# Nanobody mutations against a Bacillaceae DUF3813 domain-containing protein

Target sequence: MPYTNYTKEAVQAVQRAQKWVELAQSNPAGYSESQNHLVFAQEQVANAQQAIANASEEEKKELRQAADLLRLLKQTQQSISNS

Starting nanobody (the binder), numbered sequentially along the chain: QVQLQESGGGLVQAGGSLTLSCAVSGLTSRNYVVGWFRQAPGKEREFVAAIAVLVGTTYYTDSVKGRFTISRDNAKNTVFLQMNSLKPEDTAVYYCAASSSLYAAVSRRASDYKYWGQGTQVTVSS

Structure prediction before any mutation:
């Protein structure tokens, strides 16, 4: 099996969710698509958090930033839907 | 043309307070990030605080938590930095910066901010 880098997968999933949330800011009809990406990103962050025990300090920092960004994206998507 | 204009700098006694303002024009996004950075003589520019302006979520460097508050007035496209309990170590040129990417709020890196003001001097005398 190819090596699975859980932190990289989580970062990529959050970055993908970010692009959809930014698109929804200019086109609210894309709201449900951004929800799908946020759900997937949450799952990938959770997987990476379970695998973090032996990760480098750089990987731990990347995961913390990805988790923080994910939280901000969820807040942003909710604000778009209410406007 | 995105433009940032800082104001509110000056000389203040230790323990005193000062409010900086950053007026933002030309950004078309409804949600962007405004950050404050500061640079003391001979030092590198360092992150102070940031706000994601649509939702109001804030971030602070540890040395200013409890003393500084970042806020916004979206009707005026202005971001404020309220600085309380000022110390001589807070002396620096303060810069506001902006990014259309929400990532800038969590990265705390100056290189992730595309737009910059000219800076305003804050001097705290002991």
């Amino acid at each position: 099996m190819p090596y699975t880098n859980y932190t990289k997968e989580a970062v990529q999933a959050v970055q993908r969710a970010q692009k959809w949330v930014e698109l929804a800011q200019s086109n609210p009809a894309g709201y449900s698509e951004s929800q799908n990406h946020l759900v997937f990103a949450q799952e990938q962050v959770a997987n990476a958090q379970q695998a973090i025990a032996n990760a480098s300090e750089e990987e731990k920092k990347e995961l913390r930033q990805a988790a923080d960004l994910l939280r901000l994206l969820k807040q942003t998507q909710q604000s778009i839907s209410n406007s | 043309q995105v433009q940032l204009q800082e104001s509110g700098g000056g000389l203040v006694q230790a323990g005193g307070s000062l409010t900086l303002s950053c007026a933002v024009s030309g950004l078309t996004s409804r949600n962007y990030v405004v950050g404050w950075f500061r640079q003391a003589p001979g030092k590198e520019r360092e992150f102070v605080a940031a706000i994601a302006v649509l939702v109001g979520t804030t971030y602070y460097t540890d040395s200013v938590k409890g003393r500084f508050t970042i806020s916004r007035d979206n009707a005026k496209n202005t971001v404020f930095l309220q600085m309380n309990s000022l110390k001589p170590e807070d002396t620096a040129v303060y810069y506001c910066a902006a990014s259309s990417s929400l990532y800038a709020a969590v990265s705390r890196r100056a290189s992730d901010y595309k737009y910059w003001g000219q800076g305003t001097q804050v001097t705290v005398s002991s």

All structures and effects described here are unverified computational predictions, not measurements.

## Trial 1: p.Tyr103Phe

The p.Tyr103Phe variant is predicted to engage the target more strongly than the starting binder does. In CDR3, Tyr103 rests against target Leu69 and hydrogen-bonds to target Gln65. Phenylalanine gives up the hydroxyl and its bond but keeps the leucine contact, which suggests that the hydrophobic ring is the useful part. This variant becomes the parent sequence.

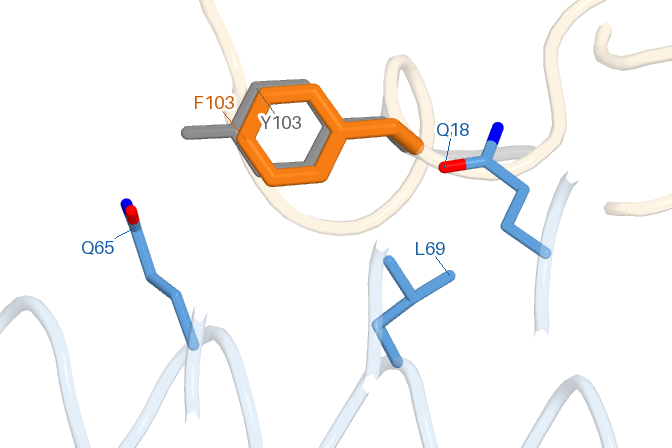
Binder p.Tyr103Phe near target Gln18, Gln65 and Leu69, with the old side chain in gray, the new one in orange and target residues in blue. These views use one predicted model apiece and draw its polar contacts as dashes; the text goes by what most predictions agree on, which may be fewer bonds.

## Trial 2: p.Leu102Ile/p.Phe103Leu

The pair p.Leu102Ile/p.Phe103Leu leaves a much weaker predicted binder. At CDR3 position 102, isoleucine keeps leucine's contact with target Leu72 but trades Thr76 for Leu73. Leu103 only grazes target Gln18 and Leu69, losing the ring's close fit against Leu69. Both replacements are hydrophobic, so shape probably matters, though either could be responsible. The parent sequence stays.

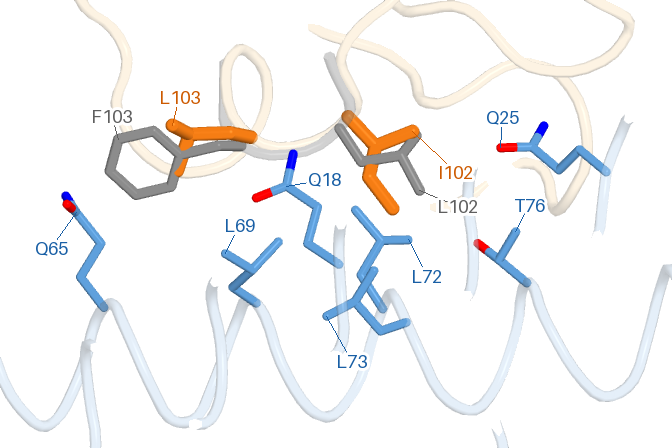
Binder p.Leu102Ile/p.Phe103Leu with target Gln18, Gln65, Leu69, Leu72, Leu73 and Thr76.

## Trial 3: p.Val106Gln

The prediction for p.Val106Gln is strongly affinity-reducing. In CDR3, Val106 sits against target Asp68 and Leu69, whereas the glutamine variant cannot be placed reliably on the target. A long, flexible, polar side chain is probably a poor substitute for a compact hydrophobic one here. Valine is retained.

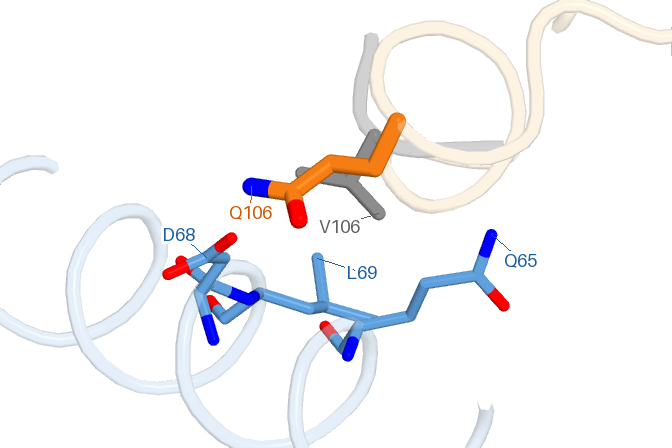
Binder p.Val106Gln beside target Gln65, Asp68 and Leu69.

## Trial 4: p.Ala52Ser/p.Val55Leu

Under p.Ala52Ser/p.Val55Leu, predicted binding is far worse. In the parent's CDR2, Ala52 touches target Leu72 and Val55 touches target Gln75, but the variant has no dependable binding geometry. Serine may put an unwelcome hydroxyl against a nonpolar surface, or leucine may be too long for valine's place. Neither is kept.

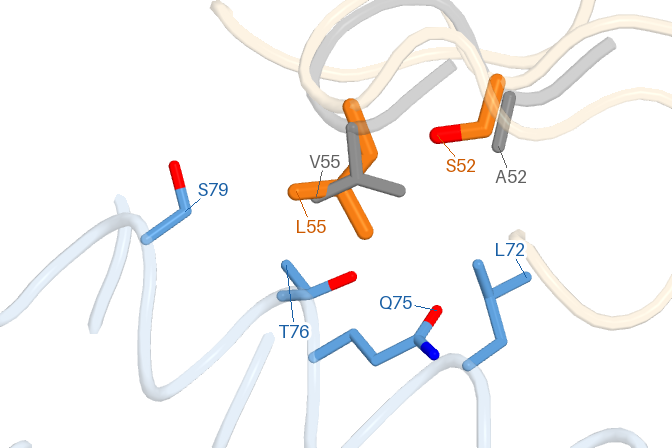
Binder p.Ala52Ser/p.Val55Leu with target Leu72, Gln75, Thr76 and Ser79.

## Trial 5: p.Tyr59Asp/p.Ser101Glu

Given p.Tyr59Asp/p.Ser101Glu, the model expects greatly diminished binding. Tyr59 in CDR2 only brushes target Leu72, while Ser101 in CDR3 hydrogen-bonds to target Gln18. With both made acidic, the model cannot settle on a complex. Glutamate may be too long to reproduce serine's bond, and target Glu22 could repel it, but losing the tyrosine may matter too. The pair is dropped.

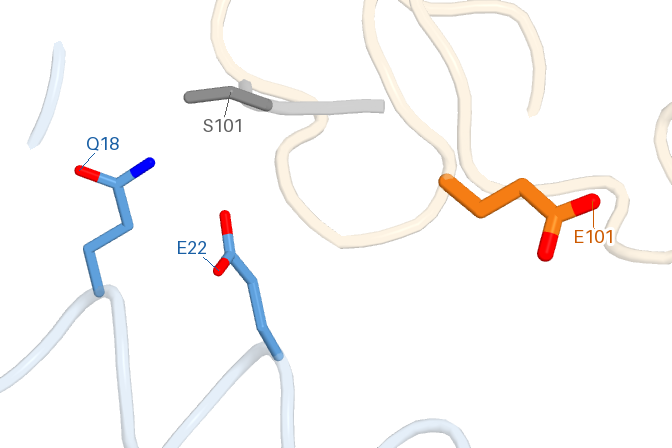
Binder p.Ser101Glu, laid onto the parent's pose, near target Gln18 and Glu22.

## Trial 6: p.Leu102Met/p.Ala105Val

For p.Leu102Met/p.Ala105Val, the model expects binding to fall sharply. Met102 keeps leucine's contacts with target Leu72 and Thr76 and also reaches Glu22 and Leu73. Further along CDR3, position 105 only skims target Leu72, whether it is alanine or valine. These contacts do not explain the loss, and they show that touching more of the target need not help. The parent sequence stands.

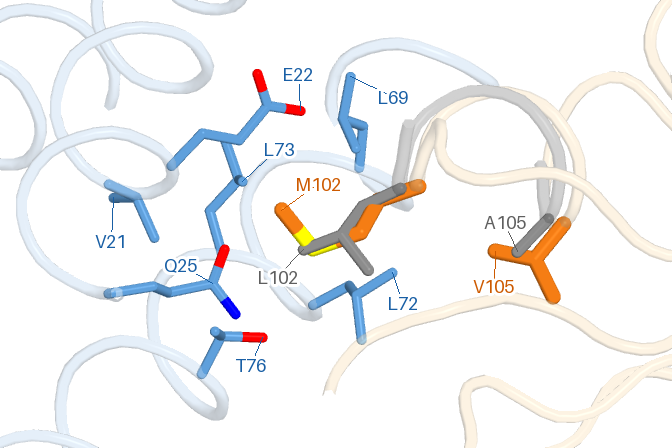
Binder p.Leu102Met/p.Ala105Val among target Val21, Glu22, Leu69, Leu72, Leu73 and Thr76.

## Trial 7: p.Tyr59Leu/p.Leu102Val

The p.Tyr59Leu/p.Leu102Val variant is predicted to engage the target far less strongly than the parent does. Its placement is too uncertain to assign contacts. Valine may be too short to span target Leu72 and Thr76 as Leu102 does. Binder Tyr59 has little contact with the target, but its ring could support the nanobody's own loops. Both mutations are discarded.

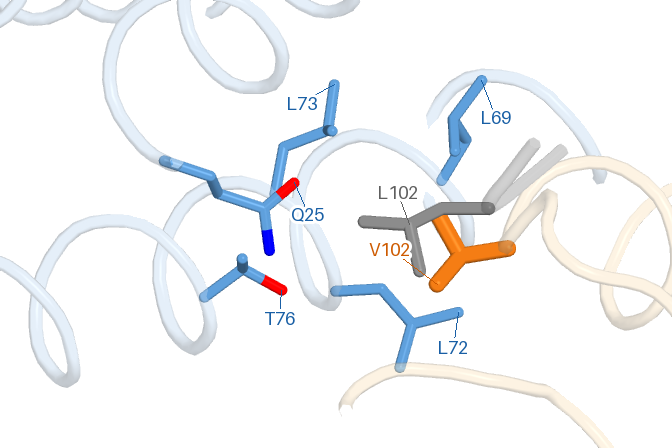
Binder p.Leu102Val with target Gln25, Leu69, Leu72, Leu73 and Thr76.

## Trial 8: p.Tyr59Gln/p.Ser101Lys

Combining p.Tyr59Gln/p.Ser101Lys leaves a much weaker binder in the model. No trustworthy complex emerges to replace the one in which Ser101 bonds to target Gln18 and Tyr59 lies lightly against target Leu72. Lysine and glutamate at 101 both accompany large losses, so length may matter more than the sign of the charge. However, both variants also remove Tyr59. The parent is unchanged.

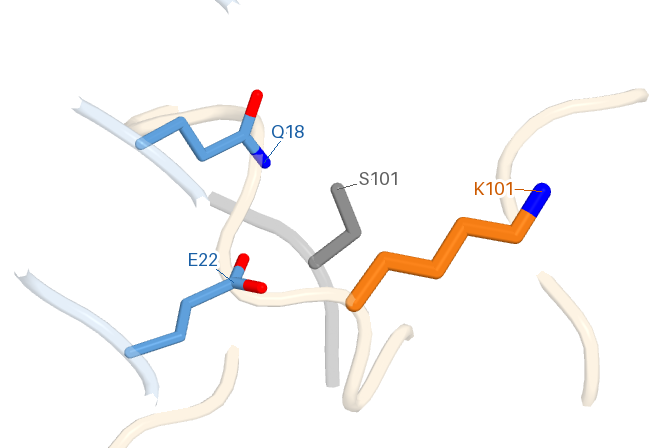
Binder p.Ser101Lys, superimposed on the parent's pose, near target Gln18 and Glu22.

## Trial 9: p.Thr57Ser/p.Leu102Pro

The model marks p.Thr57Ser/p.Leu102Pro as strongly affinity-reducing. In the parent, Thr57 of CDR2 hydrogen-bonds to target Gln75, and Leu102 covers target Leu72 and Thr76. The variant finds no convincing position. Serine retains a hydroxyl, whereas proline loses leucine's reach and constrains the backbone, making it the likelier cause, though this is not isolated. Neither carries forward.

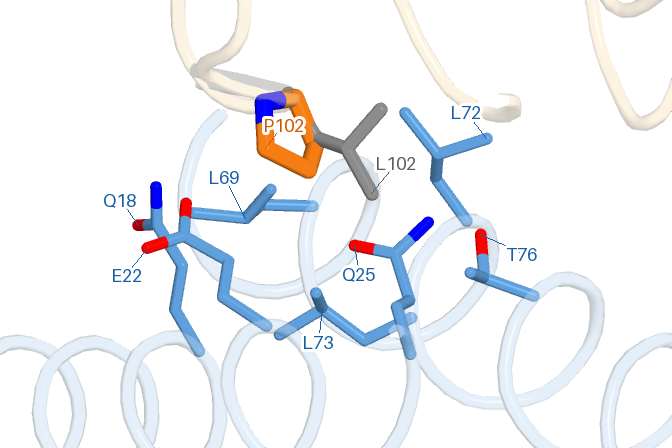
Binder p.Leu102Pro with target Gln18, Glu22, Leu69, Leu72, Leu73 and Thr76.

## Trial 10: p.Arg30Leu/p.Val106Met

Under p.Arg30Leu/p.Val106Met, modelled binding is much worse, and the binder's orientation becomes uncertain. Arg30 in CDR1 makes only glancing contact with target Ser83, while Val106 fits against target Asp68 and Leu69. Methionine is hydrophobic but, like glutamine, longer than valine. That fits a site with limited room, although Leu30 could contribute. The pair is set aside.

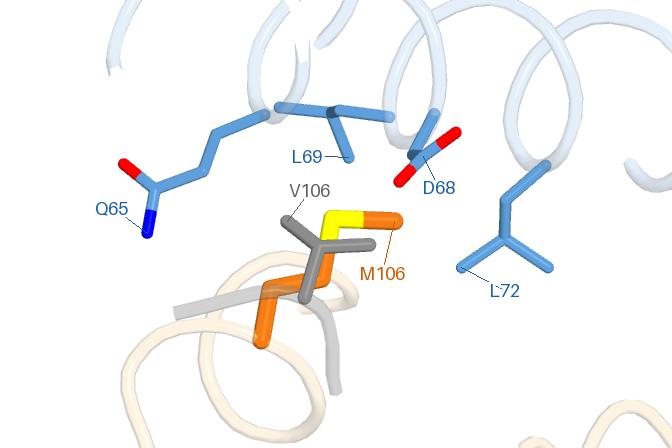
Binder p.Val106Met beside target Gln65, Asp68, Leu69 and Leu72.

## Trial 11: p.Ser100Lys

Given p.Ser100Lys, the model expects essentially unaltered binding. Serine at this CDR3 position hardly reaches target Glu22, and lysine does no better. A positive charge near a glutamate looks attractive, but no salt bridge appears, so the charge alone seems to offer little. The parent keeps Ser100.

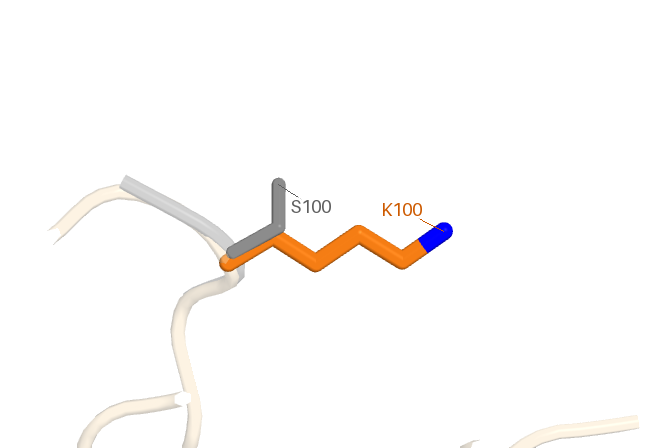
Binder p.Ser100Lys, with no target residue close enough to be drawn.

## Trial 12: p.Arg30Ser

For p.Arg30Ser, the model expects binding to hold roughly steady. Serine exchanges arginine's faint contact with target Ser83 for a hydrogen bond to target Gln25. Elsewhere, binder Val55 picks up target Thr76 and binder Leu102 picks up target Glu22. These additions bring no clear benefit, perhaps because an exposed hydrogen bond mostly replaces one to water. The mutation is not adopted.

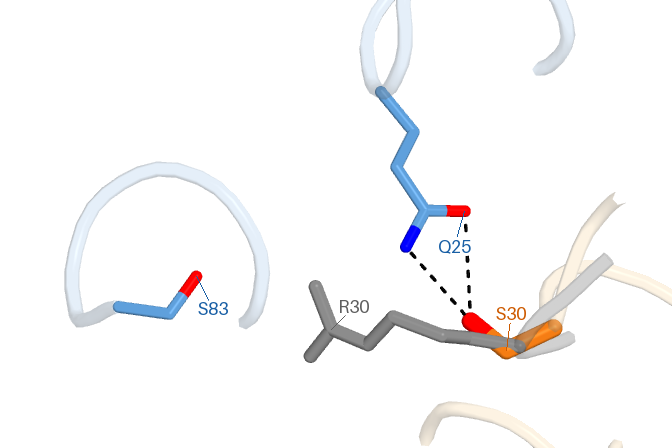
Binder p.Arg30Ser with target Gln25 and Ser83.

## Trial 13: p.Ser101Asp/p.Leu102Phe

The p.Ser101Asp/p.Leu102Phe variant is expected to engage the target less strongly than the parent does. Asp101 preserves the hydrogen bond to target Gln18 but brings a negative charge close to target Glu22. Phe102 keeps target Leu72 and Thr76 and adds Leu73. Charge repulsion is a plausible cause, although the bulkier ring may also carry a cost. The parent sequence is retained.

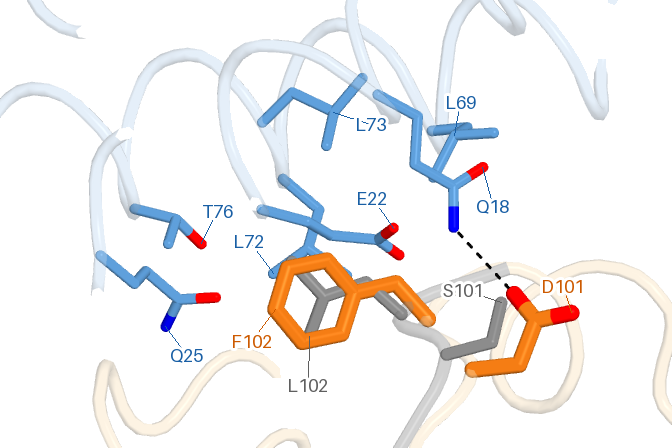
Binder p.Ser101Asp/p.Leu102Phe near target Gln18, Glu22, Leu72, Leu73 and Thr76.

## Trial 14: p.Ser29Phe/p.Val55Thr

The pair p.Ser29Phe/p.Val55Thr leaves a far stronger predicted binder. In CDR1, Ser29 grazes target Gln25, while Phe29 has no persistent target contact. In CDR2, Thr55 keeps valine's contact with target Gln75 and adds Thr76. Binder Leu102 also gains target Glu22 and Leu73.

Threonine has valine's branched shape with a hydroxyl, which may suit these polar neighbours, and Phe29 could act indirectly by shaping its loop. Similar contacts appear with p.Arg30Ser without a gain, so they do not fully explain this one. Both mutations enter the parent sequence.

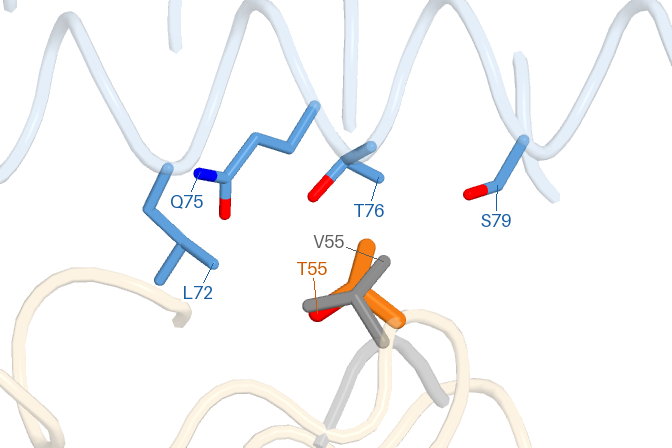
Binder p.Val55Thr with target Leu72, Gln75, Thr76 and Ser79.

## Trial 15: p.Asn31Thr

The prediction for p.Asn31Thr is approximately affinity-neutral. Asparagine and threonine at this CDR1 position both lie against target Gln25, suggesting that either small polar side chain can do the job. Asn31 stays in the parent.

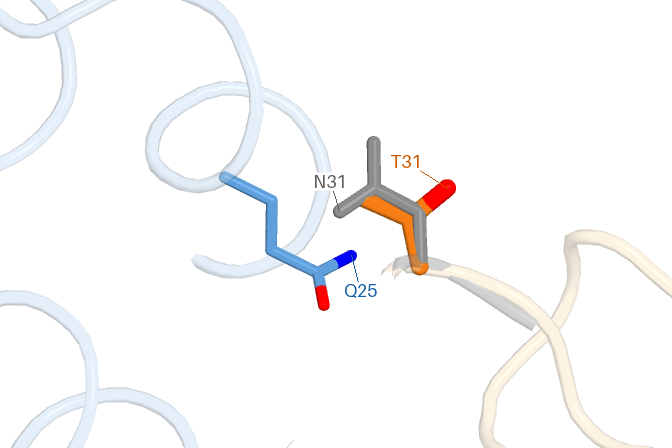
Binder p.Asn31Thr next to target Gln25.

## Trial 16: p.Ser100Asp/p.Leu102Trp

Under p.Ser100Asp/p.Leu102Trp, predicted binding is far worse. In the current parent, Leu102 nestles among target Glu22, Leu72, Leu73 and Thr76, and its backbone hydrogen-bonds to Glu22. The variant yields no reliable arrangement. Tryptophan may overfill that space, while aspartate puts a like charge where Ser100 skirts Glu22. Neither mutation is kept.

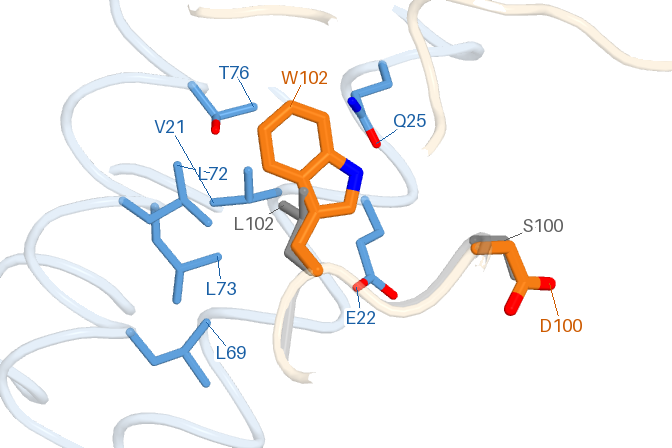
Binder p.Ser100Asp/p.Leu102Trp, laid onto the parent's pose, with target Val21, Glu22, Leu72, Leu73 and Thr76.

## Trial 17: p.Leu54Tyr/p.Ser100Arg

Given p.Leu54Tyr/p.Ser100Arg, the model expects improved binding. In CDR2, Leu54 contacts target Ser79, whereas the broader tyrosine also covers Gln25, Thr76 and Ile80. Arg100 replaces serine's marginal contact by lying along target Glu22 and hydrogen-bonding to its backbone and to target Gln25. Binder Asn31 also gains a hydrogen bond to target Ser26.

Arginine's guanidinium group may bridge these partners in a way lysine does not, but the gain cannot be divided between the two mutations. Both join the parent sequence.

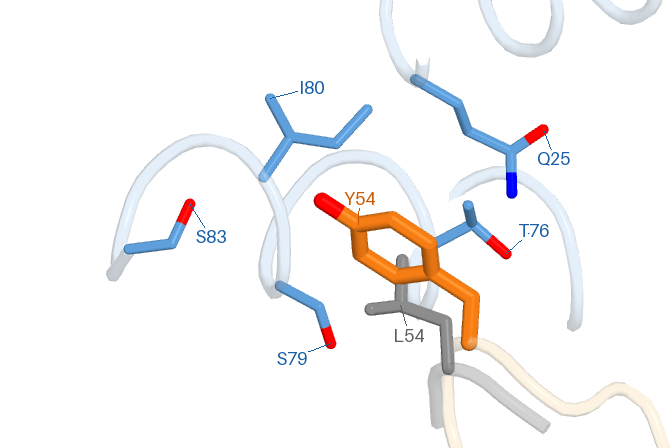
Binder p.Leu54Tyr with target Gln25, Thr76, Ser79, Ile80 and Ser83.

## Trial 18: p.Tyr59His/p.Leu102Asn

For p.Tyr59His/p.Leu102Asn, the model expects binding to fall steeply, and it cannot position the binder with confidence. Asparagine is close to leucine in size but polar, so it probably suits target Leu72 and Leu73 poorly. Histidine also replaces Tyr59 at the fringe of target Leu72, leaving the cause shared or uncertain. The parent sequence stands.

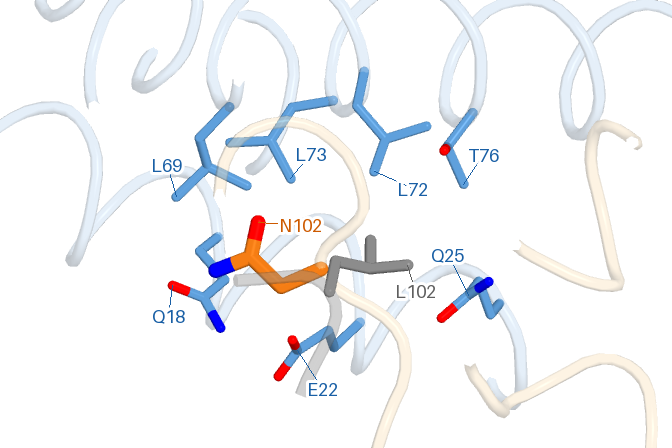
Binder p.Leu102Asn, superimposed on the parent's pose, with target Glu22, Leu69, Leu72, Leu73 and Thr76.

## The final design

The best design comes from trial 17 and carries p.Ser29Phe/p.Leu54Tyr/p.Val55Thr/p.Ser100Arg/p.Tyr103Phe. It is predicted to bind far better than the starting nanobody, with a confidently modelled interface.

Final sequence: QVQLQESGGGLVQAGGSLTLSCAVSGLTFRNYVVGWFRQAPGKEREFVAAIAVYTGTTYYTDSVKGRFTISRDNAKNTVFLQMNSLKPEDTAVYYCAASRSLFAAVSRRASDYKYWGQGTQVTVSS

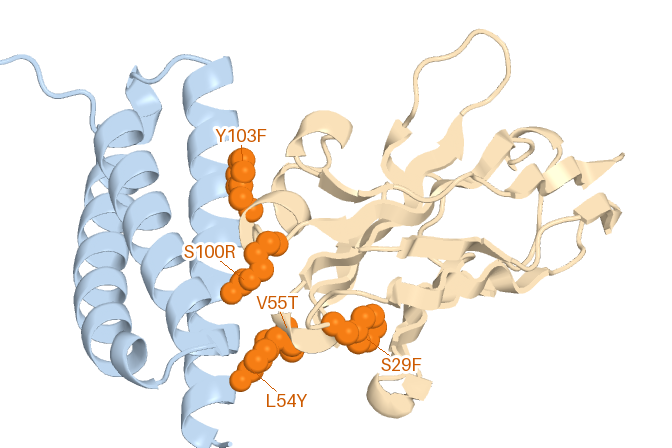
The final complex, with the target in pale blue, the binder in pale orange and side chains that differ from the start as orange spheres.

## What this target wants from a binder

The predictions favor well-fitted nonpolar side chains against the target's helical patch of Leu69, Leu72 and Leu73. On the binder, that means leucine at 102, phenylalanine at 103, compact valine at 106 and small alanine at 52.

Around that patch, they favor side chains that complement a more polar surface. Binder Tyr54 spreads across target Gln25, Thr76, Ser79 and Ile80, and binder Thr55 meets target Gln75 and Thr76. Hydrogen bonds run from binder Thr57 to target Gln75, from Ser101 to Gln18, from Asn31 to Ser26, and from Arg100 to Gln25 and the Glu22 backbone. Tyr54 with Arg100, and Thr55 with Phe29, are supported only as pairs. Binder positions 30 and 31 tolerate serine and threonine, respectively.

The predictions argue against longer side chains at binder positions 101 and 106, acidic residues near target Glu22, and replacing binder Leu102 or Tyr59. Apart from p.Val106Gln, these warnings rest on paired mutations, so they are less certain for any single position.